The target is a Killer toxin Kp4 domain-containing protein from Hypocreales.

Target sequence: MQFSILSIAALISSVAAGGINCNGSGACKANDAKLSDILNQINQIKAQGNGGHNYGTGIQLACADGQYGPICAYYQKGASGTADRAAGLVQDLINHGCKQCGSIPTEPGNDVNKGELTVK

Starting nanobody sequence: ELQLVESGGGLVQAGGSLTVSCAASGFISSISWMGWSRQAPGKERELVAAIYKSGSAEYADTVKGRFTISRDNAKNTLYLQMNSLKPEDTAMYYCAALGRPAGSRSRNRRHYWGQGTQVTVSG

This is the structural model for those sequences.
Amino acid sequence: MQFSILSIAALISSVAAGGINCNGSGACKANDAKLSDILNQINQIKAQGNGGHNYGTGIQLACADGQYGPICAYYQKGASGTADRAAGLVQDLINHGCKQCGSIPTEPGNDVNKGELTVK
Amino acid sequence: ELQLVESGGGLVQAGGSLTVSCAASGFISSISWMGWSRQAPGKERELVAAIYKSGSAEYADTVKGRFTISRDNAKNTLYLQMNSLKPEDTAMYYCAALGRPAGSRSRNRRHYWGQGTQVTVSG
Repeated sequence: MQFSILSIAALISSVAAGGINCNGSGACKANDAKLSDILNQINQIKAQGNGGHNYGTGIQLACADGQYGPICAYYQKGASGTADRAAGLVQDLINHGCKQCGSIPTEPGNDVNKGELTVK
Repeated sequence: ELQLVESGGGLVQAGGSLTVSCAASGFISSISWMGWSRQAPGKERELVAAIYKSGSAEYADTVKGRFTISRDNAKNTLYLQMNSLKPEDTAMYYCAALGRPAGSRSRNRRHYWGQGTQVTVSG
């Protein structure tokens, strides 16, 4: 009898169960629009006295135009929140090492599927 | 520079309807969305409706099915039709836009807000 180690062809498809990440759209790769541009725009909302302004799911808070198109920030996956909170979350993306784009959970447990702020 | 001026606010009975309007003037390079925010006394300002350049509309859950946003491009006017009004809809309603300033070389878009129009729902 020939003993073969059966390679479990476990399809490595855990793309939906991620935490904080730097993934984005095709506009993100090597774009000259950066997360710092997004943060600057959100900070302008705060400077206008509207840091407490609530944004529903899918509503763009900020968009930075770049050579490969705009990158835009918005809450997703049922999340909503303020511009103040969004500024903190974008700063956390920058601190994580993201440059142009990324997604960060809005709820405890490091799972973007329970709500996220996205830049893409 | 884009300027937004609201009108049409007033006092209305619960269950009633009201339309608020926003006249847009000036020049803007590009627009992501136009919309309506509201601020009730003691509460944070919230976006209740937005219409994108594509014509797609998004609504806050608290107004879905009761409020309709629309745009008349010929008149540069944004509308919010509010039906089945409730006392909790009482707020200052602000016209809002996210867009790129005219003549700007900045990659950054900004928010524009009007001065607001008061909607009061009694009863």

Every structure and binding outcome here comes from prediction, and none has been measured.

With R107Y+R109F+H111F, the binder is predicted to grip the target far worse than the parent sequence, meaning the best design so far, here the starting one. All three mutations lie in CDR3. The binder's R107 forms salt bridges with target D32 and D37, its R109 pairs with target D65, and its H111 hydrogen-bonds to target Y55. The aromatic replacements supply no positive charge for this acidic patch, which may be one reason the mutant has no reliable binding pose.

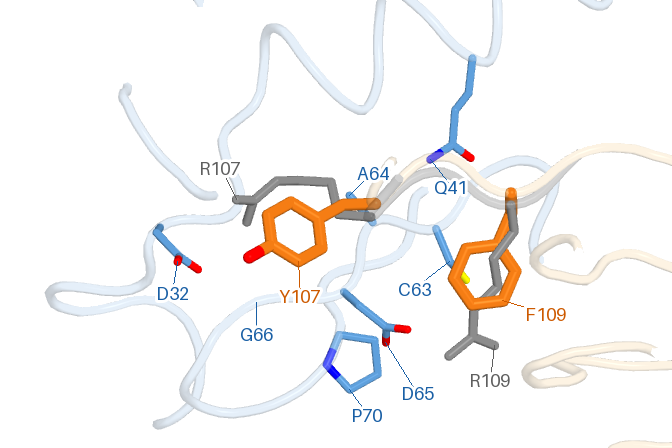
R107Y and R109F, with old side chains gray and new ones orange, beside target D32, D65 and P70 in blue. Here and below, any dashes link polar atoms that lie close in one sampled model; some don't hold up in repeat predictions, and the text doesn't count them.

Swap in R100Y+R107K+R109H and the binder ends up weaker in prediction. The binder's R100, also in CDR3, normally joins R109 in pairing with target D65. Lysine preserves the charge at 107 but lacks arginine's broad array of hydrogen-bond donors. The pose is uncertain, and the three effects cannot be separated.

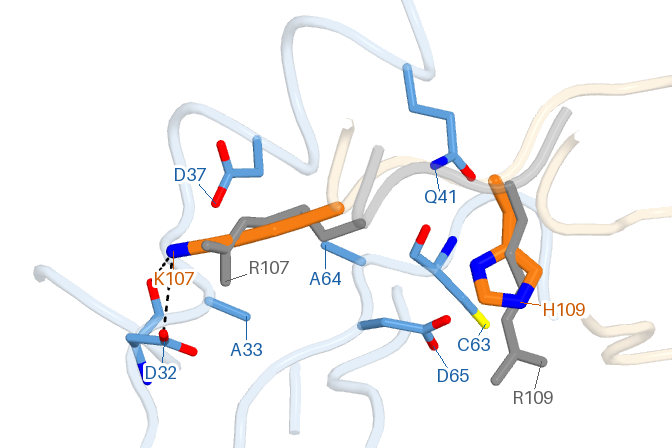
R107K and R109H beside target D32, D37 and D65.

The predicted affinity conferred by W33L+R107H+N108H trails far behind that of the parent sequence. Besides R107, this removes the CDR1 tryptophan that hydrogen-bonds to the backbone of target Q60, and the CDR3 asparagine that bonds to target Q41. Leucine's side chain cannot donate such a bond, though without a dependable pose the new contacts are unknown.

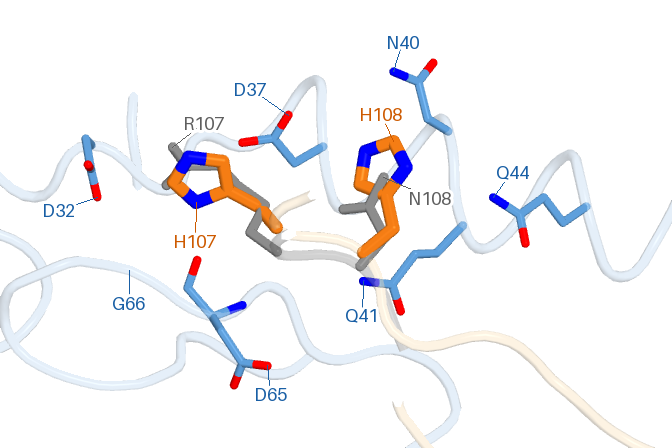
R107H and N108H near target D32, D37 and Q41.

After R107G+N108S+R110K, the binder is expected to bind more loosely. Glycine retains the backbone hydrogen bond to target D65 but gives up both salt bridges, and serine only grazes target Q41. Binder position 110 makes little contact before or after, while Y52 in CDR2 loses its hold on target Q60. Backbone pairing at 107 apparently cannot make up for these losses.

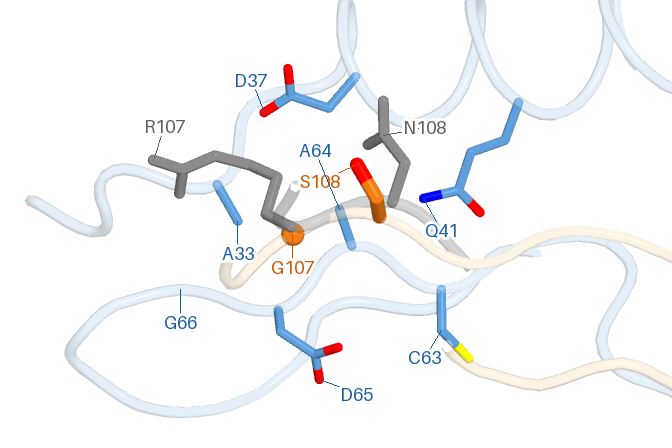
R107G and N108S near target D37, Q41 and D65.

With S32F+R107H+H111Q, computed binding comes out much weaker than for the parent sequence. The binder's S32, in CDR1, only brushes the target, whereas its H111 rests against target I45 and L61. Losing that ring and R107 could explain the poorly defined pose, as could the bulk of phenylalanine.

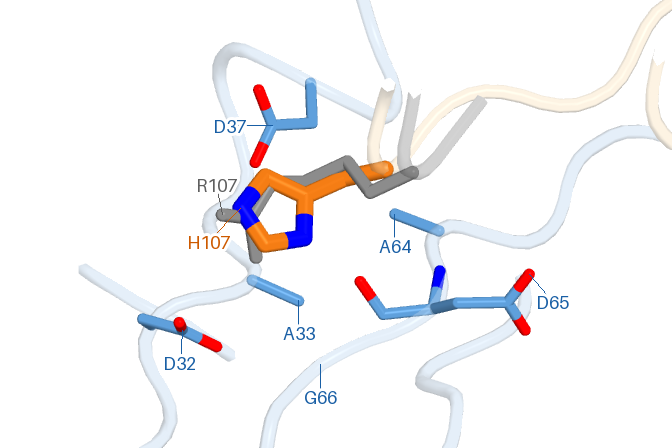
R107H beside target D32, D37 and D65.

R109Q is flagged by the prediction as probably looser than the parent sequence. The arginine lies against target C63 and pairs with D65, and the glutamine mutant cannot be placed reliably. A shorter, neutral, polar side chain presumably surrenders the charge pairing with little in return.

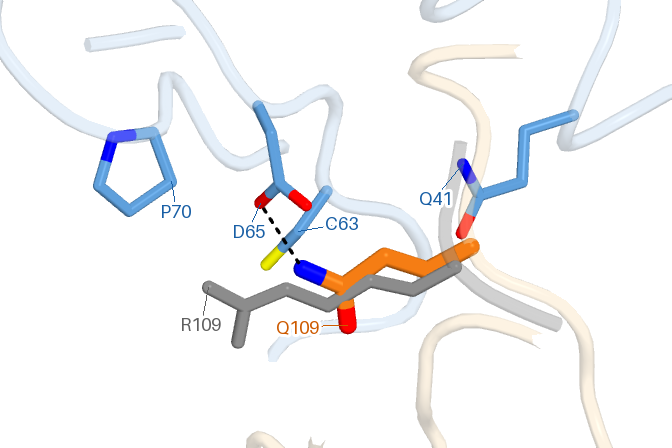
R109Q near target C63, D65 and P70.

With N108L, the modelled binder grips the target about the same. Leucine trades the hydrogen bond to target Q41 for packing against D37 in the target's helix, while the backbone of binder R109 picks up a bond to Q41. The exchange seems to break even, and the mutation is not kept.

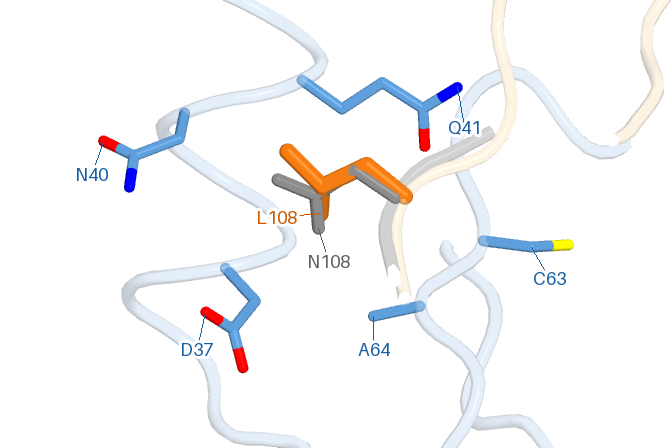
N108L beside target D37, N40 and Q41.

Swap in R109F and the binder is predicted to bind much like the parent sequence, which stays in place. Phenylalanine keeps the backbone bond to target C63 and spreads over C63, D65 and P70. Binder S32 also gains a hydrogen bond to target Q60, and binder R100 now leans on target D65. Unlike glutamine, the ring seems to repay the lost salt bridge with packing.

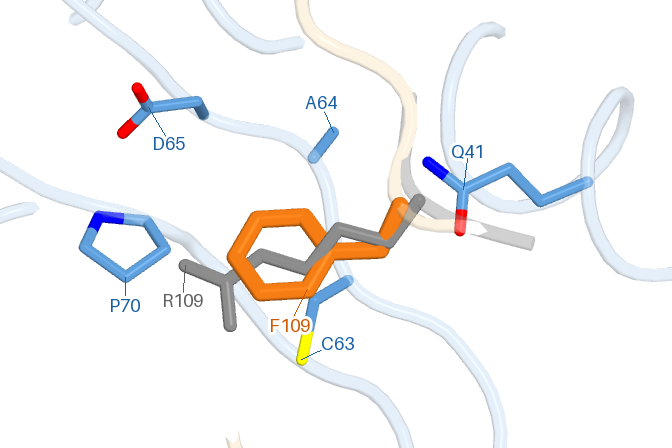
R109F beside target C63, D65 and P70.

The computed affinity with L98S+R107Y+R109N falls far below that of the parent sequence. The binder's L98, in CDR3, sits against target Q60 and A62, and serine offers much less nonpolar surface. Both arginines' salt bridges go too, plausibly explaining why no convincing pose emerges.

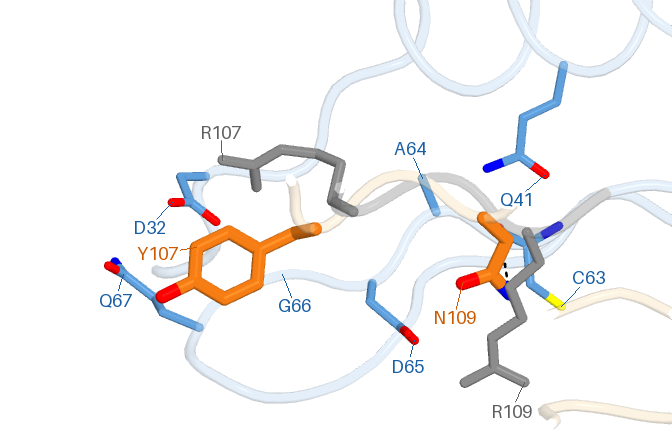
R107Y and R109N near target D32, C63 and D65.

After H111W, the binder is expected to bind far more loosely. Histidine fits against target I45 and L61 while hydrogen-bonding to Y55. This mutation alone leaves the pose unresolved, suggesting that the site cannot accommodate the larger ring or its different bonding geometry.

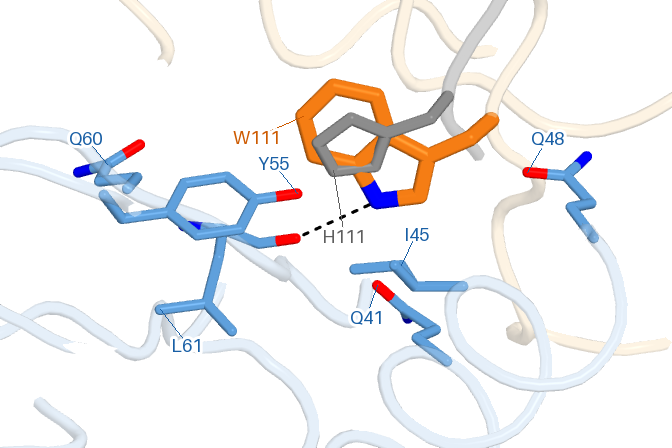
H111W among target I45, Y55 and L61.

With E58N+R109F+R110K, predicted binding comes out stronger, and this mutant becomes the parent sequence. In CDR2, N58 still touches target I59 and adds a hydrogen bond to the backbone of target T57. Its amide can donate a bond where charged glutamate cannot. Binder F109 again covers target C63, D65 and P70, and its backbone now bonds to Q41, which the new lysine scarcely reaches. Some contacts with target Q48, N50 and H53 disappear. Since R109F alone is about neutral, the gain probably involves the other mutations. The new bond at 58 is a plausible, though unisolated, contributor.

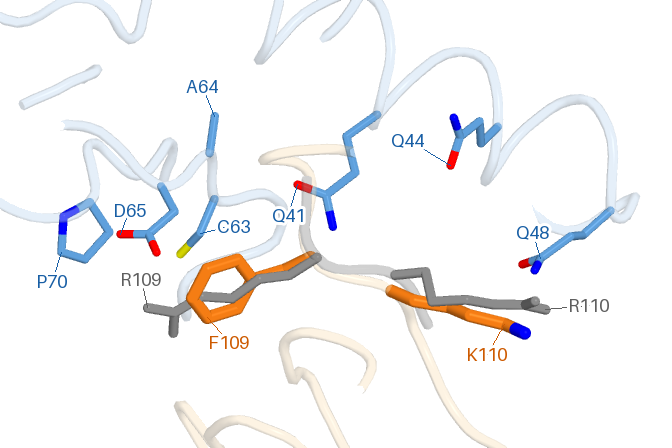
R109F and R110K near target Q41, C63, D65 and P70.

S32N+N58Y+F109R registers in the prediction as probably looser than this new parent sequence. Binder N32 preserves the bond to target Q60. Tyrosine at 58 touches target G56 and I59 but drops the bond to T57. Arginine at 109 recovers the salt bridge with target D65, yet loses the P70 contact and the backbone bonds to Q41 and C63. New hydrogen bonds elsewhere apparently do not compensate.

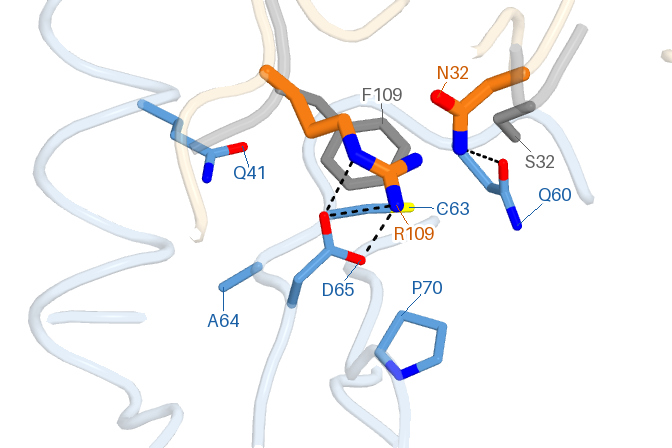
F109R and S32N near target Q60, C63 and D65.

With L98F+R100E+R107S, the binder's predicted grip is far worse. Phenylalanine at 98 widens its contact, spanning target Q60 through C63. However, glutamate at 100 puts a negative charge beside target D65, and serine at 107 forfeits the salt bridges to target D32 and D37. Repulsion and lost attraction probably outweigh any benefit from packing.

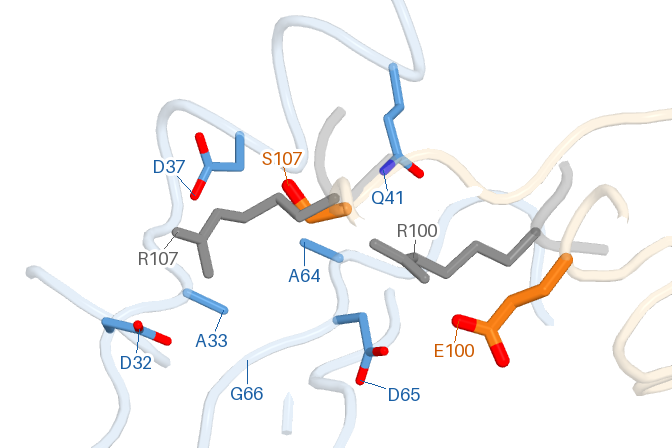
R107S and R100E beside target D32, D37 and D65.

Swap in W33K+N108L+F109W and the modelled binder ends up much weaker, with no trustworthy pose. Lysine removes the ring that lies on target I59 and bonds to the Q60 backbone, while tryptophan may be too large at 109. N108L is tolerated in the starting design, so suspicion falls mainly on the other two.

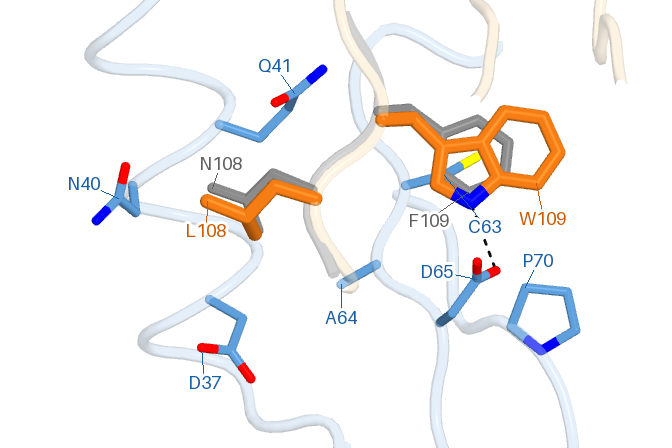
F109W and N108L near target D37, C63 and P70.

The affinity predicted for Y52L+N58I+F109L trails the parent sequence's by a wide margin. The two nonpolar CDR2 replacements stay near target I59 but lose the hydrogen bonds to the backbone of target T57, G58 and Q60. Leucine at 109 holds target C63 without reaching D65 or P70. Both the lost bonds and the reduced packing may matter.

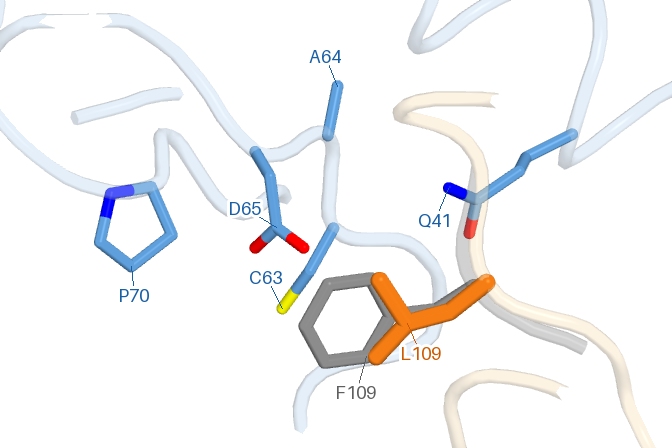
F109L beside target C63, D65 and P70.

After N108L alone, the binder is expected to bind tighter, and the mutation joins the parent sequence. The asparagine it replaces here only rests against target Q41, whereas leucine lies along the helix at target D37 and N40. In the starting design, the same mutation costs a hydrogen bond and packs only against D37. That difference may explain why its value depends on the surrounding sequence.

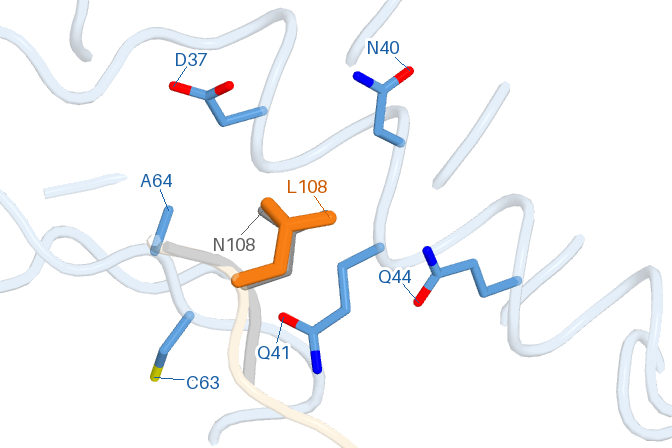
N108L beside target D37, N40 and Q41.

With Y52F+R100N+F109M, computed binding comes out far weaker than for the parent sequence. Without its hydroxyl, the ring at 52 still touches target Q60 but no longer bonds to the G58 and Q60 backbone. Asparagine at 100 makes no lasting contact in place of the salt bridge to target D65, and methionine at 109 keeps only the packing against target C63. Any of these losses could contribute.

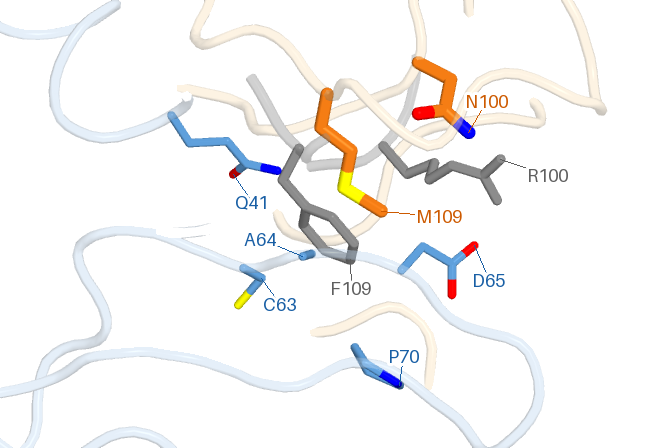
F109M and R100N near target C63, D65 and P70.

The best design overall carries E58N+N108L+R109F+R110K. It is predicted to bind far better than the starting nanobody, through a confidently modelled interface.

Final sequence: ELQLVESGGGLVQAGGSLTVSCAASGFISSISWMGWSRQAPGKERELVAAIYKSGSANYADTVKGRFTISRDNAKNTLYLQMNSLKPEDTAMYYCAALGRPAGSRSRLFKHYWGQGTQVTVSG

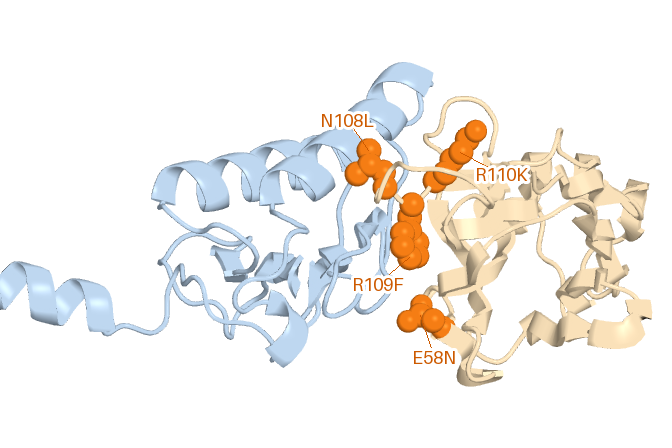
The final complex, with the target pale blue, the binder pale orange and the mutated side chains as orange spheres.

For this target, the predictions favor a CDR3 that combines positive charge with well-fitted packing. They favor arginine at 107 facing target D32 and D37, and arginine at 100 facing target D65. Every mutant replacing either fares worse, although always with other mutations present. Leucine at 108 suits the target's helix in the final background, phenylalanine at 109 covers target C63, A64, D65 and P70, and histidine at 111 fits beside target I45 and L61.

Outside CDR3, the favored side chains hydrogen-bond to the target's backbone between T57 and Q60: tryptophan at 33, tyrosine at 52 and asparagine at 58, none tested alone. The binder's framework residues S37, E44, R45, L47 and W113 meet target G52 through N54 and remain unvaried. The predictions argue against tryptophan at 111 and glutamine at 109 and, less directly, against acidic residues near target D65 or stripping hydrogen-bonding groups from CDR1 and CDR2.